Researcher: The binder covers a patch of helix, strand and loop on muconolactone delta-isomerase from Mycobacteriaceae. It is an antibody Fv, numbered sequentially along each chain.

Target: MIVLAKGFMTRPDEPDALEPHLDHEMRVMRELKAEGVVKSAYRRSAGPGFYFILEGPSIDSVRERIDTTLPFVIENLATLEYDAIYEI

Starting binder: VH: QVQLVQSGAEVKKPGASVKVSCKASGYNFKYYQMNWVRQATGQGLEWMGGMIAELDATGYAQKFQGRVTMTTNTAISTAYMELSSLRSEDTAVYYCVRTGNISLGGPAGKSKVPWGQGTLVTVSS VL: QSVLTQPPSASGTPGQRVTISCSGSSSNIGNSDVSWYQQLPGTAPKLLIYSNNNRPSGVPDRFSGSKSGTSASLAIGGLQSEDEADYYCAAEDSSVEYAWVFGGGTRLTVL

The predicted pose of the binder on its target:
Amino acid sequence: MIVLAKGFMTRPDEPDALEPHLDHEMRVMRELKAEGVVKSAYRRSAGPGFYFILEGPSIDSVRERIDTTLPFVIENLATLEYDAIYEI
Amino acid sequence: QVQLVQSGAEVKKPGASVKVSCKASGYNFKYYQMNWVRQATGQGLEWMGGMIAELDATGYAQKFQGRVTMTTNTAISTAYMELSSLRSEDTAVYYCVRTGNISLGGPAGKSKVPWGQGTLVTVSS
Amino acid sequence: QSVLTQPPSASGTPGQRVTISCSGSSSNIGNSDVSWYQQLPGTAPKLLIYSNNNRPSGVPDRFSGSKSGTSASLAIGGLQSEDEADYYCAAEDSSVEYAWVFGGGTRLTVL
């Protein structure tokens, strides 16, 4: 199952709050990519926000994996909206 | 604190190349976009291109495509901009500028946009 | 030609309020945040406004920014002689990866 995740900042006026977690976030992202959970990740080219293309057995499985591993999500610095998608 | 320290002024002849360096300190170099911006005397700011070392990704302004090369050495937190086939109109001050990072919450460096001190490149015949 | 359009000059007298416009397109101001830079003669530009209307630490509250549609504005209230400088708007642009674009600059004269 392929899942699109759209990410939002919980404190958009405090971008420096991300700095202590940046290195850890990027390490976890590399691990999730190596496992095939994160197929691709995108920062918007203009303006705030990001997107993940994720893969897993179900939307709930993917959500749980992300919510328990990504430092920004664990620290409530970002939240994600998930949508199950498929190629047409 | 974040500092960007650039190499010294250069004098070049038309047709030569120049390579300007920018040594960064005080932040995690590979996760932030490093940009090069130039300014001819009495003129405005002109973005030349930007790069994120962690992604090995580079974008060049169309005007400079084919003449500019931007590279990094992450081991020493240093960015480089090389401009080839120099002309007299390339005489300008060249700045390195750090902007946002690749993080999930958008560019975390927006409240702080450090500039290097500038490097004067003079192209004279 | 600059990607973002600013008036080439502006002026005011001490104590007055001055505004500087910045016009872009849907690929930049219409889809991303605006920042403003102050450049004193012989120095590197300095960030003055970020995220449309926020001030970095150390920037006086007489500087304010706004954005509507594809346009932005910098306002300087209580004008002082030290505000005489060049001012540039900037934004991310979606037409090129990693692109940052600038206005042509506005030279502010304090009379």

What does that surface offer?

Modeller: A helical face mixes nonpolar Leu22 and Met26 with charged Asp16, Glu19, Asp23 and Arg30. Phe50 and Phe72 lie nearby, along with a loop around Ala46. All structures and outcomes here come from prediction, not measurement. I mark binder residues heavy or light; the rest are the target's. The parent is the best design so far.

Researcher: What does heavy Tyr32Asn do in CDR-H1?

Modeller: It is level with the parent by the score, so the parent stays. Asparagine keeps the hydrogen bond to Glu19 but loses the packing on Leu22. New contacts elsewhere, including light Tyr50 on Pro15, may compensate.

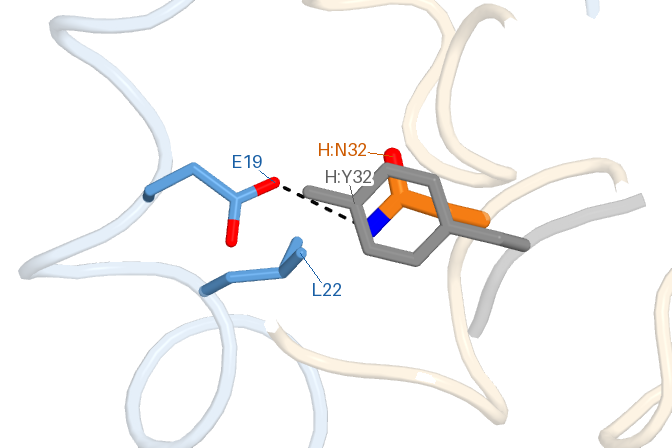
Heavy Tyr32Asn beside Glu19 and Leu22, with the old side chain gray, the new one orange and target residues blue. Only one of the repeated predictions is pictured each time, with dashes for its possible hydrogen bonds; the text follows the consensus of the predictions, so the two can differ.

Researcher: And heavy Lys110Trp/light Ser32Val, in CDR-H3 and CDR-L1?

Modeller: This mutant is superior by the score and becomes the parent. The lysine has no steady contact, whereas tryptophan packs on Met9, Pro15 and Leu18. Valine adds Ser45 to serine's contact with Ala46. Covering nonpolar surface plausibly outweighs losses elsewhere, though neither mutation is isolated.

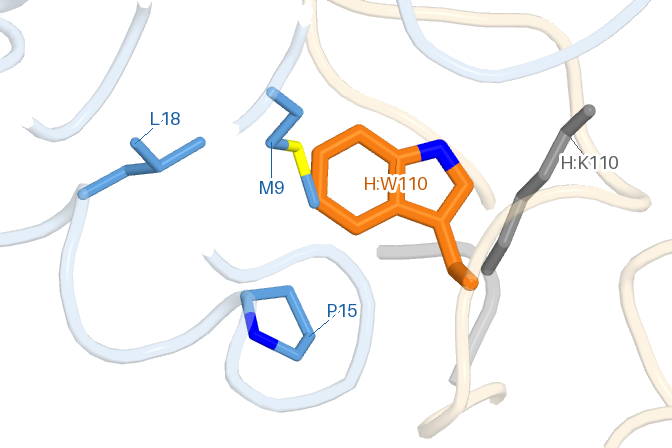
Heavy Lys110Trp near Met9, Pro15 and Leu18, with the old binder laid onto the new pose.

Researcher: What about heavy Tyr31Asp in CDR-H1?

Modeller: By the score it is far inferior, and is dropped. Tyrosine packs on Leu22, Asp23 and Met26 and hydrogen-bonds to Asp23. With aspartate, the binder cannot be placed confidently. Losing the ring and putting a negative charge near Asp23 probably both hurt.

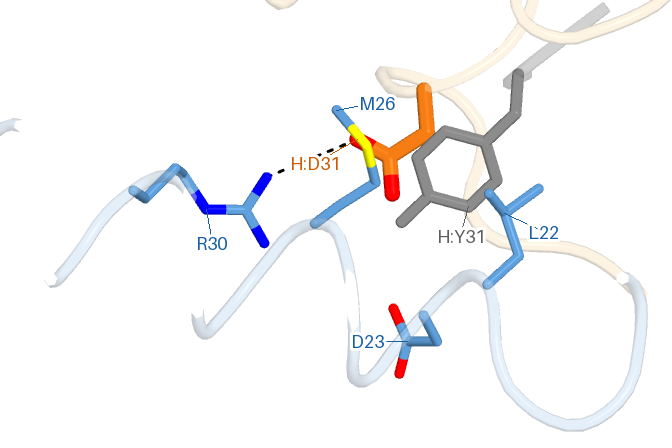
Heavy Tyr31Asp with Leu22, Asp23, Met26 and Arg30.

Researcher: How does heavy Ile102Leu/Ser111Asn fare in CDR-H3?

Modeller: Superior by the score, it becomes the new parent. Leucine packs on Met26 as isoleucine does. Serine contacts Asp13 and bonds to its backbone, while asparagine packs on Pro15 and bonds to Asp16, a natural partner for an amide. The pose shifts too: heavy Ser103 regains a contact with Phe72, and heavy Trp110 leaves Pro15. The credit cannot be divided.

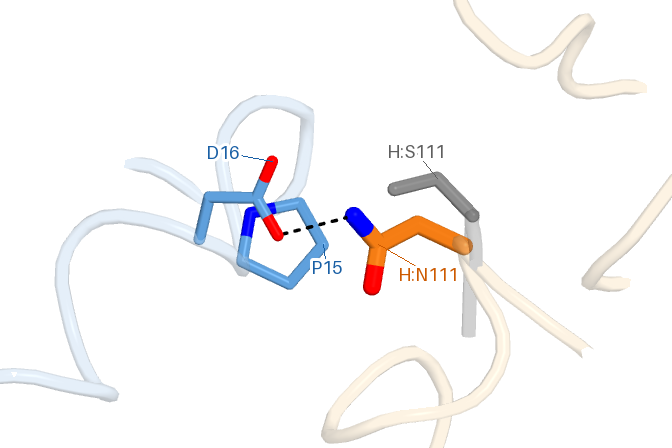
Heavy Ser111Asn near Pro15 and Asp16, with the old binder laid onto the new pose.

Researcher: And heavy Tyr31Asn/Tyr32Glu?

Modeller: The pair is far inferior by the score and is discarded. No reliable pose emerges. Both rings that cover Leu22 are gone, and glutamate replaces a hydrogen-bond partner of Glu19 with a like charge, which may add repulsion.

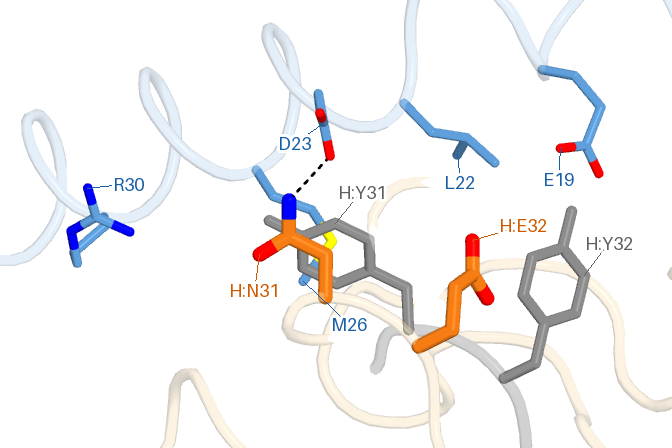
Heavy Tyr31Asn/Tyr32Glu with Glu19, Leu22, Asp23, Met26 and Arg30.

Researcher: What happens with heavy Leu102Ile/Ala108Ser, both in CDR-H3?

Modeller: The parent stays, since this is inferior by the score. Isoleucine still packs on Met26. Alanine only grazes Pro15 and Leu18, and serine makes no steady contact. The bond from heavy Asn111 to Asp16 and the packing of heavy Ser103 on Phe72 disappear, so the cost may be indirect.

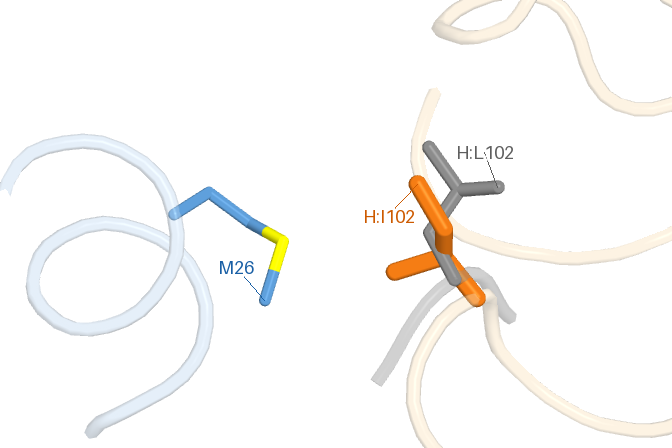
Heavy Leu102Ile beside Met26.

Researcher: How about heavy Ser103Asn, in the same loop?

Modeller: It comes out inferior by the score and is not kept. Both residues pack on Phe72, but the pose moves. Heavy Leu104 leaves Phe50 and heavy Asn111 loses Asp16, despite new hydrogen bonds elsewhere. The larger side chain may displace the loop.

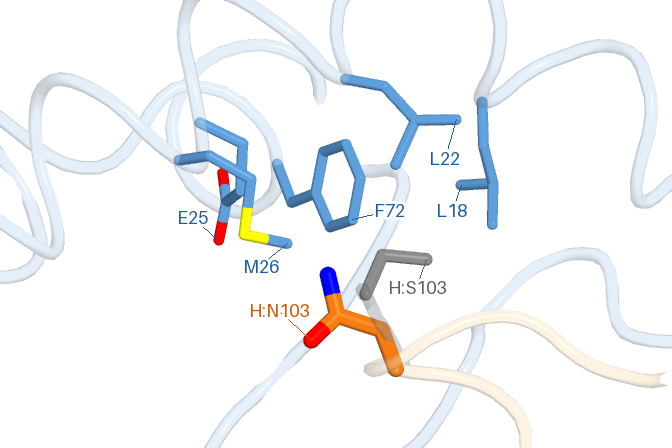
Heavy Ser103Asn among Leu18, Leu22, Glu25, Met26 and Phe72.

Researcher: What does heavy Tyr31Ser give?

Modeller: A mutant far inferior by the score, so tyrosine stays. Serine touches Leu22 but loses Asp23 and Met26. Heavy Glu54 and heavy Leu55 pick up Met26, apparently without making up for the ring. Contacts with Phe50 and Phe72 go as well.

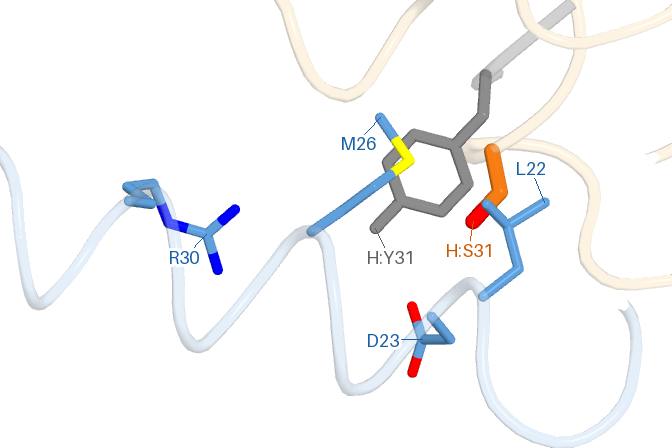
Heavy Tyr31Ser with Leu22, Asp23, Met26 and Arg30.

Researcher: And heavy Lys30Glu/Leu104Met, in CDR-H1 and CDR-H3?

Modeller: By the score this is inferior, and neither mutation is kept. Lysine just brushes Asp23, while glutamate puts a like charge close to it. Methionine trades leucine's packing on Phe50 for Met9 and Leu18. The pose shifts and heavy Asn111 loses Asp16. Either mutation could be responsible.

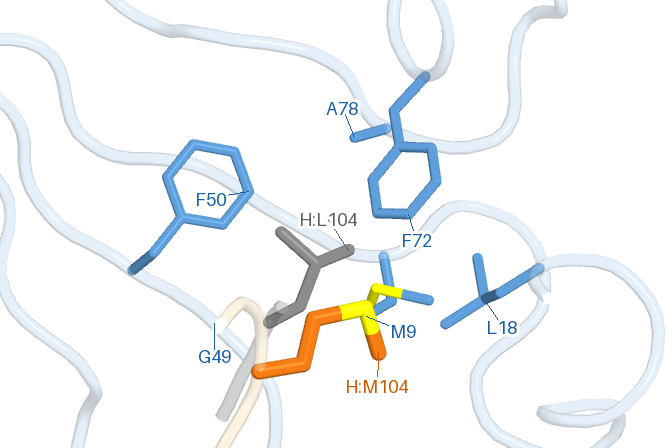
Heavy Leu104Met among Met9, Leu18, Gly49, Phe50, Phe72 and Ala78.

Researcher: What about heavy Tyr31Met?

Modeller: It is far inferior by the score and is set aside. Methionine keeps only the Met26 contact and has no hydroxyl to offer Asp23. Heavy Tyr32 also comes off Leu22. A flexible nonpolar chain seems a poor substitute for the broad ring.

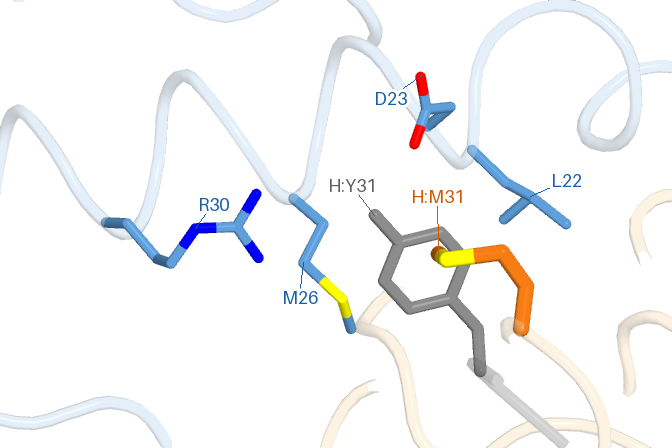
Heavy Tyr31Met with Leu22, Asp23, Met26 and Arg30.

Researcher: In CDR-L1, what does light Asp33Asn do?

Modeller: The mutant is inferior by the score, so aspartate remains. Asparagine still packs on Ala46 but loses the hydrogen bond to the Gly47 backbone, perhaps because an amide is a weaker acceptor than a carboxylate. Heavy-chain contacts with Phe50 and Asp16 also vanish.

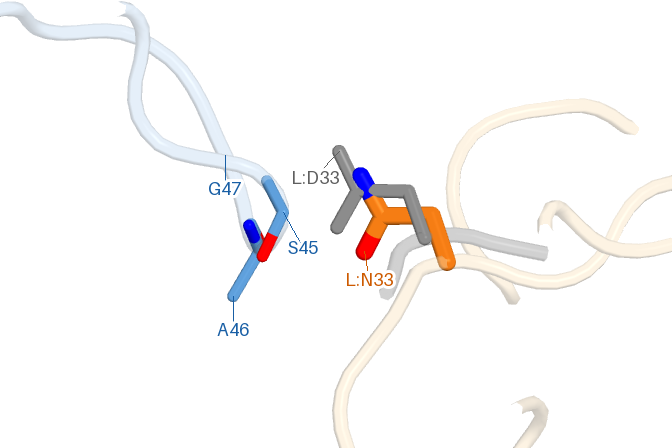
Light Asp33Asn beside Ser45, Ala46 and Gly47.

Researcher: And heavy Leu104Val?

Modeller: Inferior by the score, it leaves the parent in place. Leucine packs on Phe50, whereas valine, one carbon shorter, only skims Leu18 and Arg43. It probably lacks the reach. The light chain gains contacts with Ala46, but heavy Asn111 again loses Asp16.

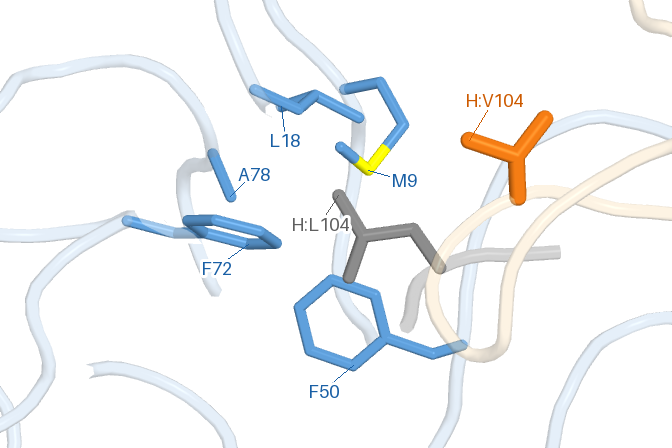
Heavy Leu104Val among Met9, Leu18, Phe50, Phe72 and Ala78.

Researcher: How does heavy Leu102Tyr/Leu104Arg fare?

Modeller: It is rejected as far inferior by the score. The leucines pack on Met26 and Phe50, but the mutant has no dependable pose. Tyrosine may be too bulky, and arginine's charge may be costly against nonpolar surface; the pair cannot tell us which.

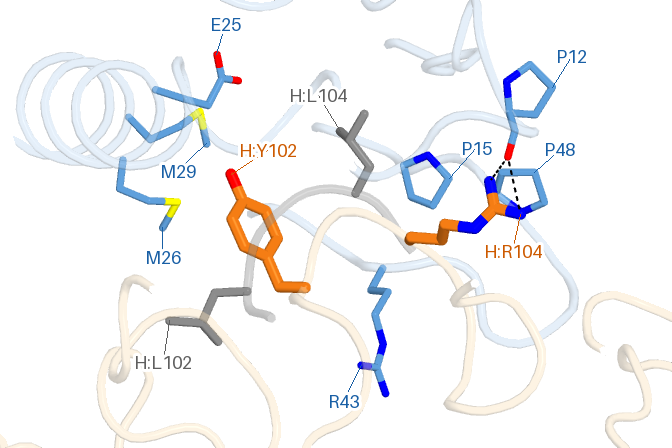
Heavy Leu102Tyr/Leu104Arg with Pro12, Pro15, Glu25, Met26, Met29, Arg43 and Pro48.

Researcher: What about light Val32Phe in CDR-L1?

Modeller: This one is superior by the score and takes over as parent. Both side chains pack on Ser45, and light Asn31 gains a backbone hydrogen bond to that residue. The larger ring may seat the two loops more snugly together.

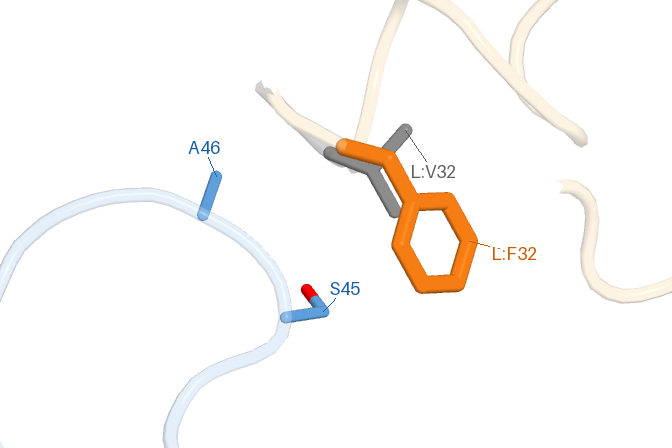
Light Val32Phe beside Ser45 and Ala46.

Researcher: And heavy Ala57Gly/Ser103Phe, in CDR-H2 and CDR-H3?

Modeller: The result is inferior by the score and is not adopted. Heavy position 57 has no steady contact either way. Phenylalanine adds Leu22, Glu25 and Met26 to serine's contact with Phe72, but the pose shifts and heavy Leu104 leaves Phe50, as with asparagine there. Extra bulk may cost the neighbours their fit, though glycine could contribute.

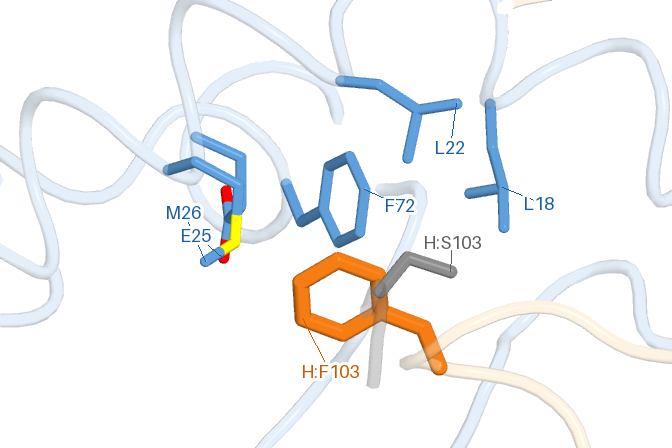
Heavy Ser103Phe among Leu18, Leu22, Glu25, Met26 and Phe72.

Researcher: What does light Asn31Ile do in CDR-L1?

Modeller: By the score it is about equal, and the parent stays. Both residues bond to Ser45 through their own backbone, which likely explains why the side chain matters little.

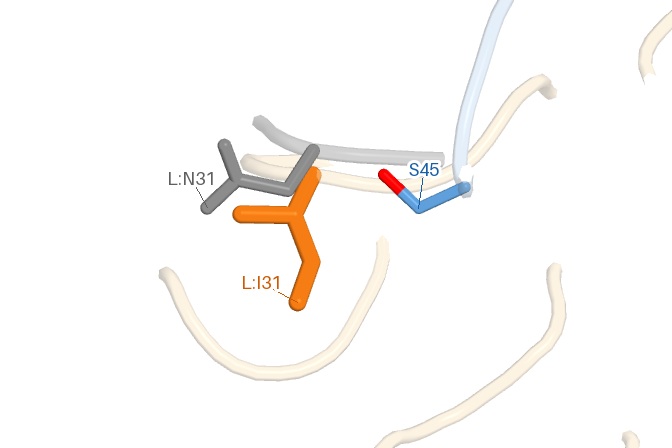
Light Asn31Ile beside Ser45.

Researcher: And heavy Tyr31Leu/Tyr32Trp?

Modeller: That is inferior by the score, so both tyrosines stay. Leucine preserves the packing on Leu22, Asp23 and Met26 but not the bond to Asp23. Tryptophan keeps Leu22 but loses Glu19. Heavy Lys112 gains a salt bridge to Glu19, yet packing without the hydroxyls seems insufficient.

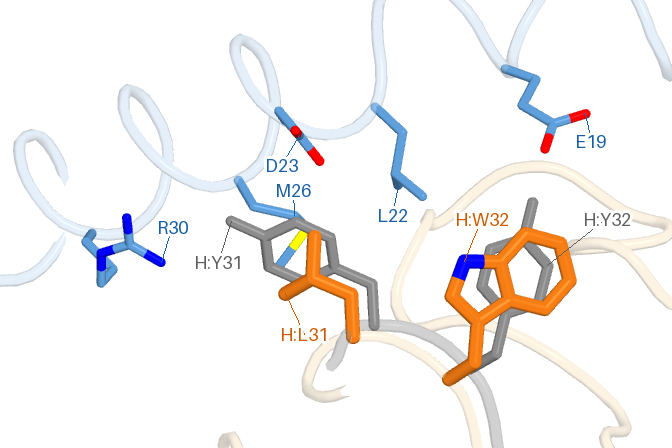
Heavy Tyr31Leu/Tyr32Trp with Glu19, Leu22, Asp23, Met26 and Arg30.

Researcher: Which design is best overall?

Modeller: The one carrying heavy Ile102Leu/Lys110Trp/Ser111Asn and light Ser32Phe. It is far superior to the start by the score, and its predicted interface is moderately confident.

Final binder: VH: QVQLVQSGAEVKKPGASVKVSCKASGYNFKYYQMNWVRQATGQGLEWMGGMIAELDATGYAQKFQGRVTMTTNTAISTAYMELSSLRSEDTAVYYCVRTGNLSLGGPAGWNKVPWGQGTLVTVSS VL: QSVLTQPPSASGTPGQRVTISCSGSSSNIGNFDVSWYQQLPGTAPKLLIYSNNNRPSGVPDRFSGSKSGTSASLAIGGLQSEDEADYYCAAEDSSVEYAWVFGGGTRLTVL

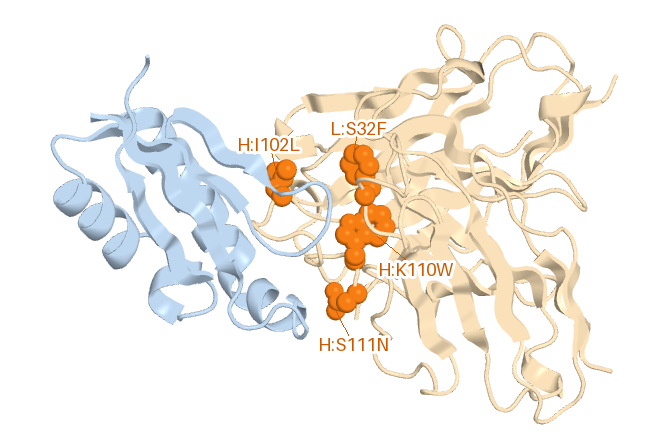
The whole final complex, with the target pale blue, the binder pale orange and side chains that differ from the start as orange spheres.

Researcher: What does this target want from a binder?

Modeller: On the helical face, the predictions favor side chains that both pack and donate hydrogen bonds: heavy Tyr31 above all, across Leu22, Asp23 and Met26, and heavy Tyr32 at Glu19, where asparagine is tolerated. Heavy Asn111 bonds to Asp16, a link that several inferior mutants lose. Salt bridges join heavy Lys112 to Asp16, heavy Glu54 to Arg30 and light Glu92 to Arg43.

In CDR-H3 they favor a small residue at heavy 103 against Phe72 and leucine at heavy 104 against Phe50 and Phe52. Heavy Leu102 and heavy Trp110 arrive in superior pairs but are not among the final model's main contacts, so their roles are less certain. At the target's loop, they favor an aromatic ring at light 32 on Ser45 and aspartate at light 33 for the Gly47 backbone.

They disfavor replacing heavy Tyr31, placing acids near Glu19 or Asp23, enlarging heavy Ser103, and shortening or charging heavy Leu104.